Client: The target is TetR, a transcriptional regulatory protein from Actinomycetes: MAVGGPGTDSSIPYAPPSPRPLRADARRNRDQILAAALETFAREGHSVSLDEIARRAGVGPGTVHRHFPTKEALFEAVVITRIQRLTEKARSLTAMPDPAAALFDFLFDVLDEGAVKKDLVDALIGAGVDVGEVTGAATRGLDEVLGVLLSRAQEAGIRQDVTVTELMAVMASTLIATRRSGHDPGLSRRVLRIFCDGLRAG

The starting binder is a nanobody: QVQLQESGGGLVQAGGSLRLSCAASGSIYRIYAMGWYRQAPGKQREFVAISLAGSTDYAGSVKGRFTISRDNAKNTVYLQMNSLEPEDTAVYYCNVDNFWFEYWGQGTQVTVSA

Folding the sequences together gives this model.
């Protein structure tokens, strides 16, 4: 069974002379499904069917159901993927020449992410998924890298008396207050900017 | 999986007091906020009180009468409700937030008779 596709990878993995493992094609299809799901859920909410996600990803419905037997399995993967992308972004920021700006840029990315995915997480919790358990390793990884960003920023002059826990508490407080005020994204961004200015002044 | 168990609701006469508690159990890595919301019949759920990073905040309608407190070692939040009024009648929901995820209890009924 031969299949076409970009590069050496299509619906059949790697193009060596012998039978090829399907792992690379499977990862590509899984990533395509996840990308389509991320885009769709941000735009239309999470009521869209797995079959429609498959259509938007350019894969067959059987492929989607093989990777994600239920919508909940897809939702879990989407949440984990978003956390992992934030963590990857944070790691790239640890190499930037302005550690304070790197920290602040990341805090804004975290704020934007928290604002976007609440309904998806609510749906998982309503379905009985232990979201804390399934995302715990990814969340710990993100906290760890935030610690590195904060430490580097403090070496560069950001106030020494702030912890990762306090940063996340302020971020949570900002989102909660914004939701109570009608979800004005401009308000939450302005509040965070004031907070970041305070981190410099210390 | 995270489970929230509320207790302490019930029927009380106006002017009376109740103490609600909510214990969070399960695989919680970190809890930044614990709080209380309520929903009266035919109304939308509304904010009551929150404990976040050692600070507290209250809805204006309960300020001075309700006190939130928290035992981090037990992952338990309390709501002491004094000087209760018939307008406080509602289902009270526990809320737990680790920034990434928000969890809700199933609610406990508080009924304040005139």
């Amino acid at each position: 069974m031969a299949v076409g596709g970009p590069g050496t990878d299509s619906s059949i993995p790697y193009a060596p002379p012998s039978p090829r493992p399907l792992r690379a094609d499977a990862r590509r299809n899984r990533d395509q499904i996840l990308a389509a799901a991320l885009e769709t859920f941000a735009r239309e909410g999470h009521s869209v069917s797995l079959d429609e996600i498959a259509r938007r990803a350019g894969v067959g419905p059987g492929t989607v159901h093989r990777h994600f037997p239920t919508k909940e399995a897809l939702f879990e993967a989407v949440v984990i993927t978003r956390i992992q992308r934030l963590t990857e972004k944070a790691r790239s920021l640890t190499a930037m020449p302005d550690p304070a700006a790197a920290l602040f840029d990341f805090l804004f990315d975290v704020l934007d992410e928290g604002a976007v995915k609440k309904d998806l997480v609510d749906a998982l919790i309503g379905a009985g998924v232990d979201v804390g358990e399934v995302t715990g390793a990814a969340t710990r990884g993100l906290d760890e890298v935030l610690g590195v960003l904060l430490s580097r920023a403090q070496e560069a002059g950001i106030r020494q008396d702030v912890t990762v826990t306090e940063l996340m508490a302020v971020m949570a407080s900002t989102l909660i207050a914004t939701r109570r005020s009608g979800h004005d994204p401009g308000l939450s961004r302005r509040v965070l900017r004031i907070f970041c200015d305070g981190l410099r002044a210390g | 999986q995270v489970q929230l168990q509320e207790s302490g609701g019930g029927l009380v006469q106006a002017g009376g007091s109740l103490r609600l508690s909510c214990a969070a159990s399960g695989s919680i890595y970190r809890i930044y906020a614990m709080g209380w919301y309520r929903q009266a019949p035919g109304k939308q759920r509304e904010f009551v009180a929150i404990s976040l990073a050692g600070s507290t905040d209250y809805a204006g309608s309960v300020k001075g009468r309700f006190t939130i407190s928290r035992d981090n070692a037990k992952n338990t939040v309390y709501l002491q409700m004094n000087s209760l009024e018939p307008e406080d009648t509602a289902v009270y929901y526990c809320n737990v937030d680790n920034f990434w995820f928000e969890y809700w209890g199933q609610g406990t009924q508080v009924t304040v008779s005139a």

How does it sit?

Consultant: Every structure and binding outcome here is computed rather than measured. Numbering is sequential along each chain, with no antibody scheme.

In the binder's CDR3, F99, W100 and F101 lie on a largely hydrophobic surface that includes target V110, V121, L142 and M168. In CDR1, Y32 rests on target M168 and A169, while in CDR2, I50 and L52 meet target I176 and S173. Salt bridges join binder R30, D57 and E102 to target D143, R180 and K118, respectively. Each mutant is built on and compared with the best design so far, the parent sequence.

Client: Does R30V help, hurt or make no difference?

Consultant: It hurts predicted binding. Valine cannot replace the arginine's salt bridge to target D143, which may be why the model finds no reliable pose. R30 stays.

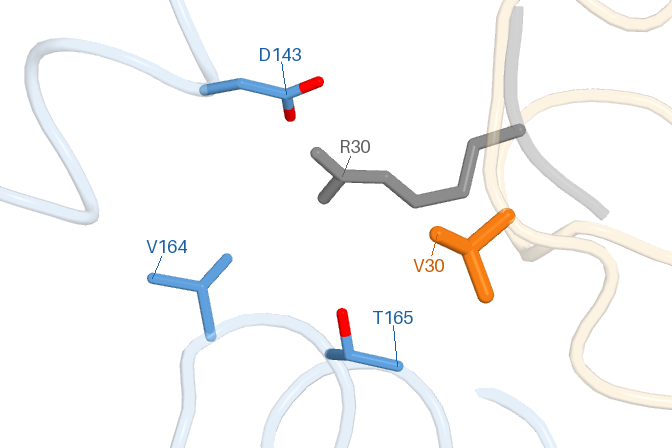
R30V is shown with the old side chain in gray, the new one in orange, and target D143, V164 and T165 in blue. Here and below, any dashes link polar atoms that lie close in one sampled model; some don't hold up in repeat predictions, and the text doesn't count them.

Client: Is the Y32K mutant expected to keep, gain or lose binding?

Consultant: It is expected to lose binding, and its placement is uncertain. Target M168 and A169 are nonpolar and probably suit the tyrosine ring better than a flexible, charged lysine. Y32 stays.

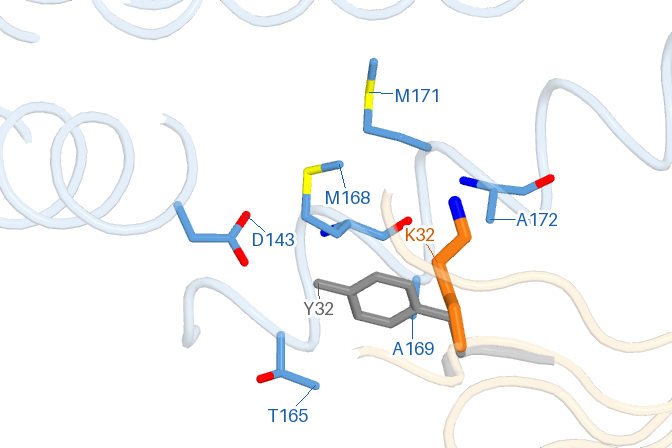
Y32K is laid onto the parent's pose near target T165, M168 and A169.

Client: Do Y29K and L52E together tighten or loosen the complex?

Consultant: They loosen the modelled complex and are dropped. In the parent, Y29 in CDR1 lies against target T139 and R140, and L52 against target S173. Lysine might be repelled by that arginine, but with paired changes and no dependable pose, neither can be singled out.

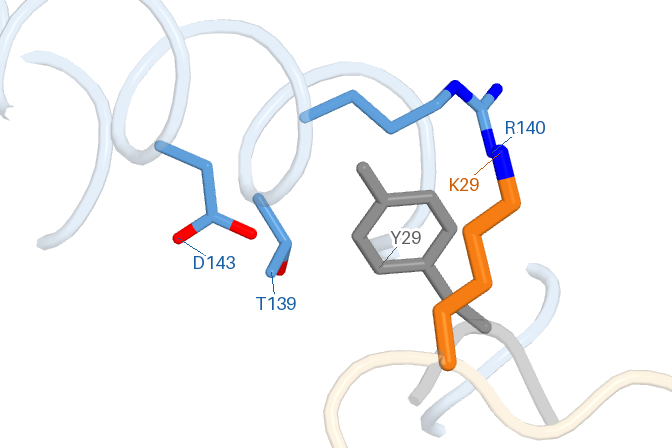
Y29K is laid onto the parent's pose near target T139, R140 and D143.

Client: Does A33G raise, lower or preserve binding?

Consultant: It roughly preserves predicted binding, so the parent sequence stands. This CDR1 alanine only grazes target I176, so there seems little to lose, although glycine makes no steady contact. Among shifts elsewhere, binder W100 gains a backbone hydrogen bond with target V116, while binder E102 loses its salt bridge.

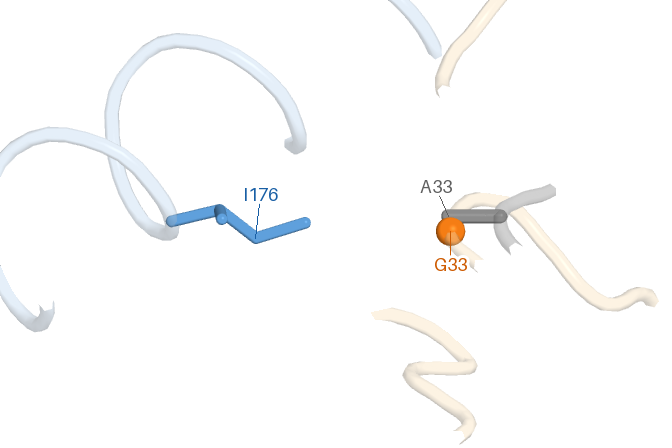
A33G is shown beside target I176.

Client: How does E102S rate: helpful, harmful or neutral?

Consultant: About neutral in the prediction, and it is not kept. The glutamate pairs with target K118 but also sits near the negative D122. Serine only brushes target K117, V121 and I125, so losing attraction and repulsion together may even out.

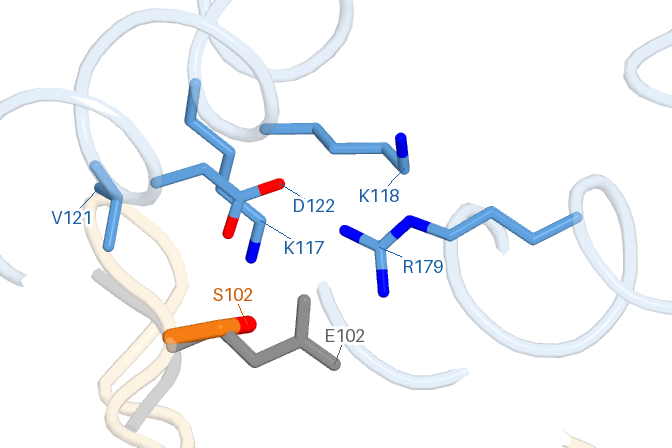
E102S is shown with target K117, K118, V121 and D122.

Client: Should a mutant with E102D and Y103R keep, gain or lose binding?

Consultant: It is predicted to gain binding and becomes the parent sequence. Aspartate keeps the bridge to target K118, still near D122, and arginine rests on target I125 as tyrosine does. Nearby, binder W100 gains a hydrogen bond to target T139 but leaves V110 and M168, and binder F101 trades target T135 for G132. CDR3 may settle differently, but neither change can take the credit alone.

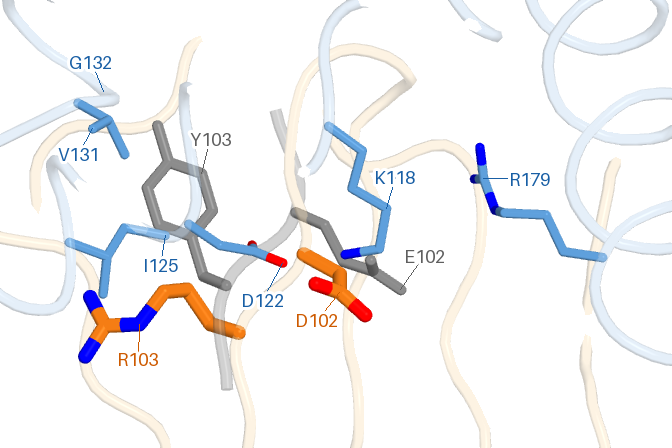
E102D and Y103R are shown with target K118, D122 and I125.

Client: In the model, do F99L and R103H tighten or loosen the complex?

Consultant: They loosen the modelled complex greatly, leaving no trustworthy pose, and are discarded. Binder F99 nestles among target V110, G114, M168, M171, A172 and L175, a pocket that leucine may underfill. Histidine could also disturb the contact with target I125, so the cause is unresolved.

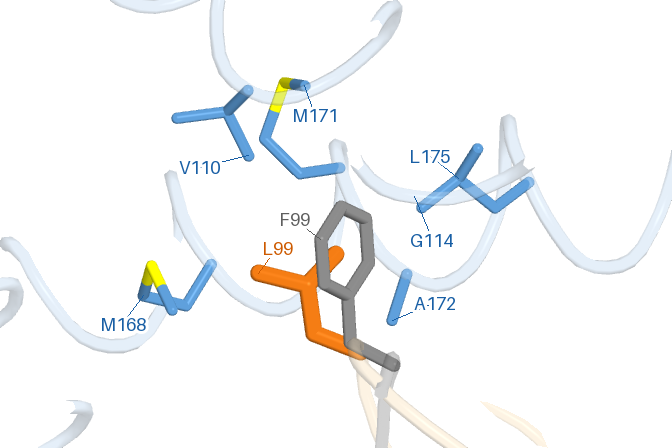
F99L is shown among target V110, M168, M171 and L175.

Client: Does F99Y alone raise, lower or preserve binding?

Consultant: It lowers predicted binding, so F99 stays. Tyrosine keeps the ring but brings a hydroxyl to that nonpolar pocket. Burying it is plausibly costly, though the pose is too uncertain to show this.

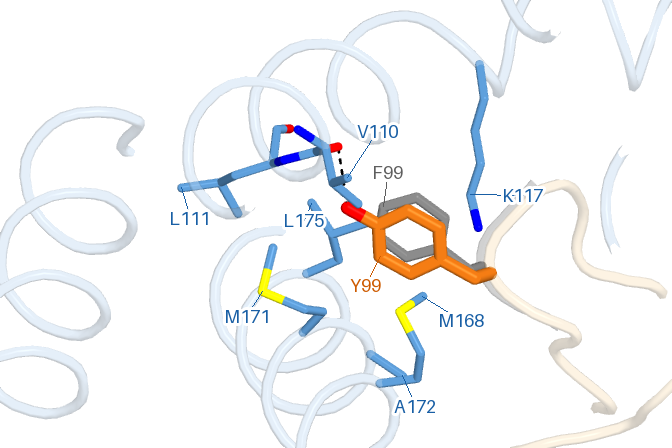
F99Y is shown among target V110, L111, M171 and L175.

Client: Does F101L help, hurt or do neither?

Consultant: It hurts predicted binding badly and is dropped. The phenylalanine spreads across target V121, I125, V131 and G132, whereas the mutant cannot be placed reliably. Leucine is also hydrophobic, so the ring's size and flat shape probably matter.

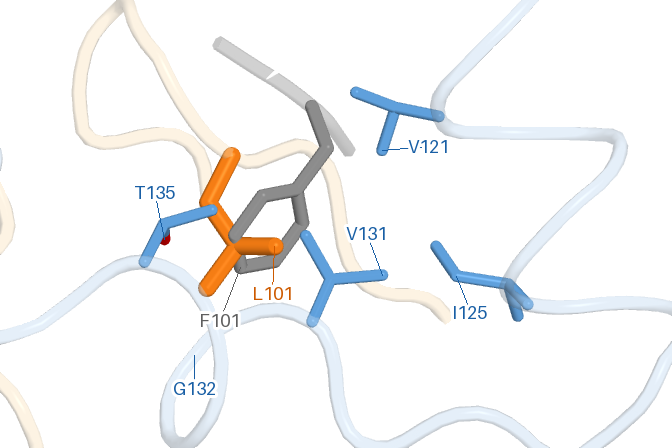
F101L is shown with target V121, I125, V131 and G132.

Client: Is W100Y likely to keep, gain or lose binding?

Consultant: A large loss is predicted, with no settled pose, so W100 stays. In this parent, tryptophan touches target I83, E113, K117 and L142 and hydrogen-bonds to T139. Tyrosine's smaller ring probably cannot span the same surface.

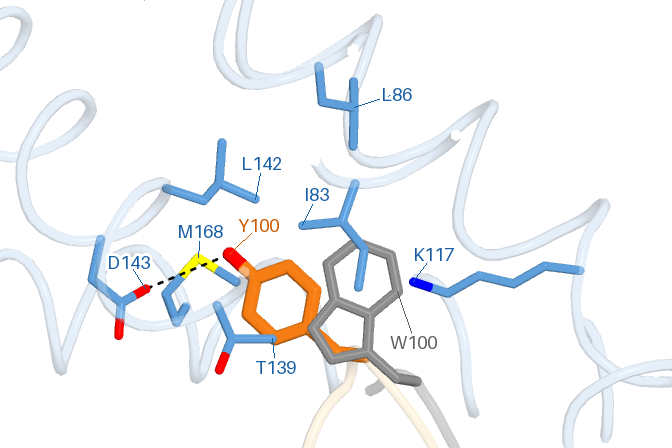
W100Y is shown with target I83, K117, T139 and L142.

Client: Do I50E and F101V tighten or loosen the complex?

Consultant: They loosen the modelled complex sharply, and neither is kept. No convincing pose emerges. Valine removes the ring lying on target V121 and V131, which could be enough, judging by F101L. The parent's I50 only skims target I176 and R180, and glutamate's own effect there is unknown.

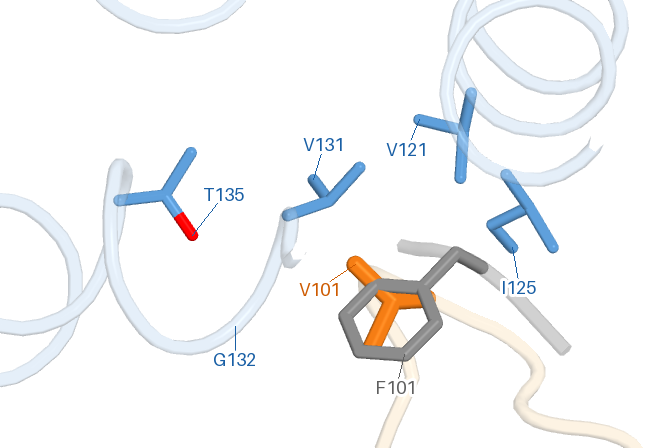
F101V is shown with target V121, I125, V131 and G132.

Client: Does L52V raise, lower or preserve binding?

Consultant: It raises predicted binding and joins the parent sequence. Leucine contacts target S173 and I176, whereas valine meets A169, and binder W100 gains packing against target T139. The shorter side chain may fit more comfortably against the helix.

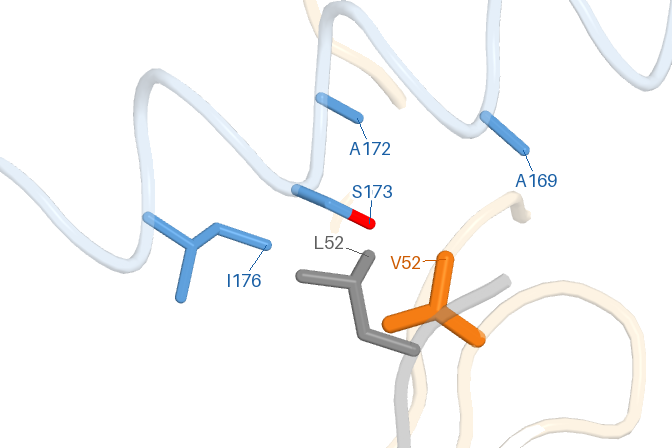
L52V is shown with target A169, S173 and I176.

Client: How do Y32R and D57G rate together: helpful, harmful or neutral?

Consultant: Very harmful in the prediction, with no credible pose, so both are dropped. Arginine replaces the ring on target T165, M168 and A169, and glycine cannot form the salt bridge to target R180. Either or both could be responsible.

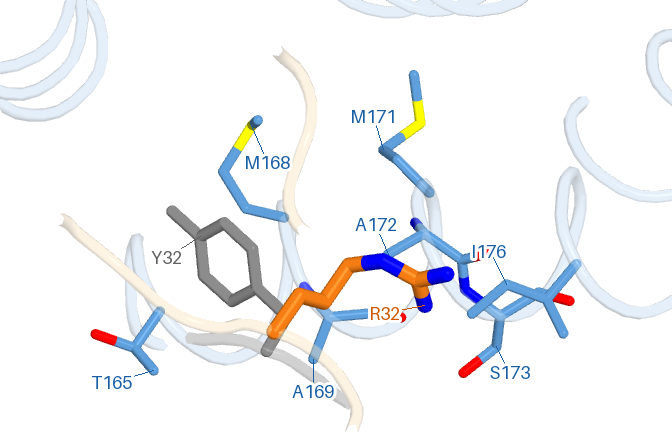
Y32R is laid onto the parent's pose near target T165, M168 and A169.

Client: Is the I50L mutant expected to keep, gain or lose binding?

Consultant: A large gain is expected, and the change is carried forward. Both isomers touch target I176, while binder V52 adds contact with target S173 and binder W100 with target M168. Different branching may seat the binder better, but these modest shifts do not explain the size of the gain.

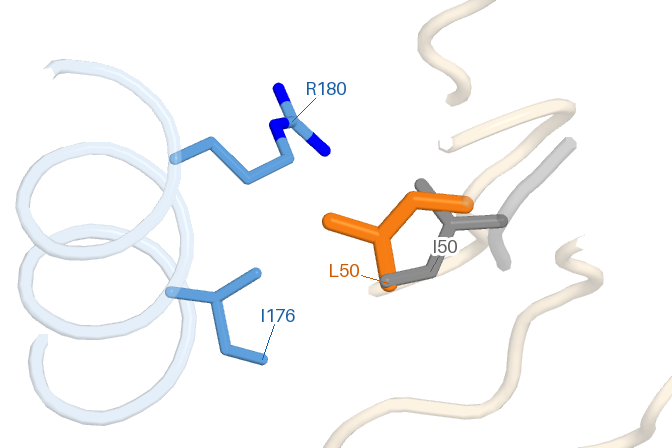
I50L is shown with target I176 and R180.

Client: Does D57E tighten or loosen the complex?

Consultant: It tightens the modelled complex and enters the parent sequence. Both acids pair with target R180, and glutamate's extra reach may improve the geometry. The gain comes even though binder F101 loses contact with target V121.

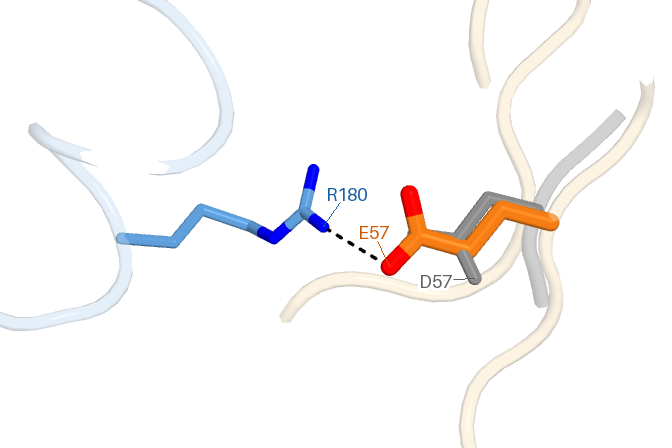
D57E is shown beside target R180.

Client: Does Y32N raise, lower or preserve binding?

Consultant: It lowers predicted binding greatly, so Y32 stays. Asparagine touches target A169 and A172 but gives up T165 and M168, and binder W100 comes away from target V110 and M168. The tyrosine ring may both cover this helix and support CDR3 packing.

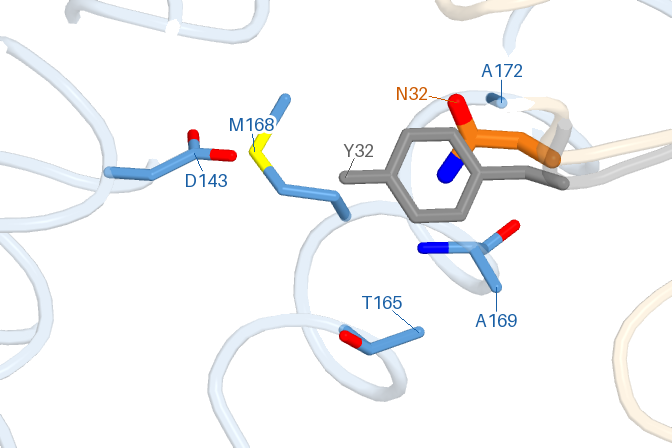
Y32N is shown with target T165, M168, A169 and A172.

Client: Does W100E help, hurt or make no difference?

Consultant: It hurts predicted binding severely and is not kept. Glutamate forms a salt bridge with target K117 and still touches T139, but loses V110, E113, L142 and M168. A charge pair apparently cannot repay the loss of such broad packing.

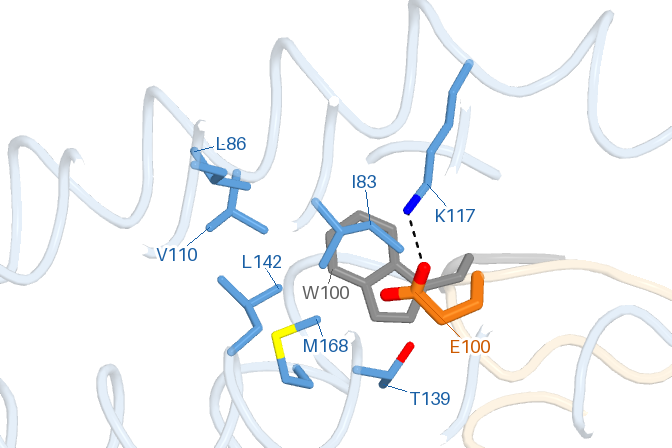
W100E is shown with target V110, K117, T139, L142 and M168.

Client: Which design comes out best overall?

Consultant: The one carrying I50L, L52V, D57E, E102D and Y103R. It has a confidently modelled interface and is predicted to bind far better than the start: QVQLQESGGGLVQAGGSLRLSCAASGSIYRIYAMGWYRQAPGKQREFVALSVAGSTEYAGSVKGRFTISRDNAKNTVYLQMNSLEPEDTAVYYCNVDNFWFDRWGQGTQVTVSA

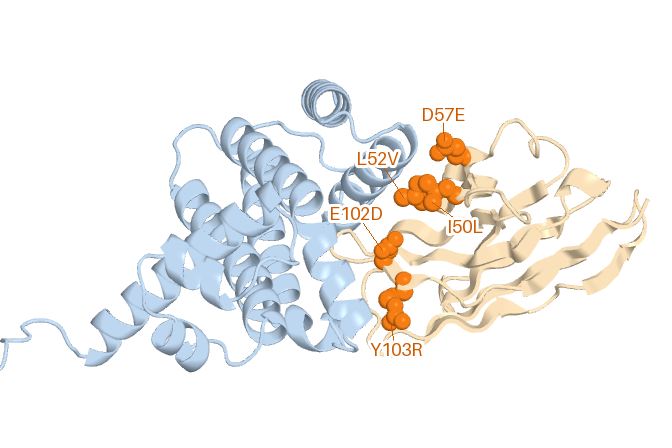
The final complex shows the target in pale blue and the binder in pale orange, with side chains that differ from the start as orange spheres.

Client: What does this target want from a binder?

Consultant: The predictions favor an aromatic core: F99 in the nonpolar pocket around target M171 and L175, W100 spanning target V110 to L142, F101 on target V131 and G132, and Y32 over target M168 and A169. In CDR2 they favor aliphatic side chains of particular shape, leucine at 50 and valine at 52.

Around that core, they favor glutamate at 57 opposite target R180, and arginine at 30, which in the final model hydrogen-bonds to target T165 instead of pairing with D143. Binder D102 and R103 are favored as a pair, though position 102 tolerates serine in the starting design, as 33 does glycine.

They argue against shrinking or removing the core rings, adding a hydroxyl at 99, or putting charge at 32 or 100, even where it offers a new salt bridge.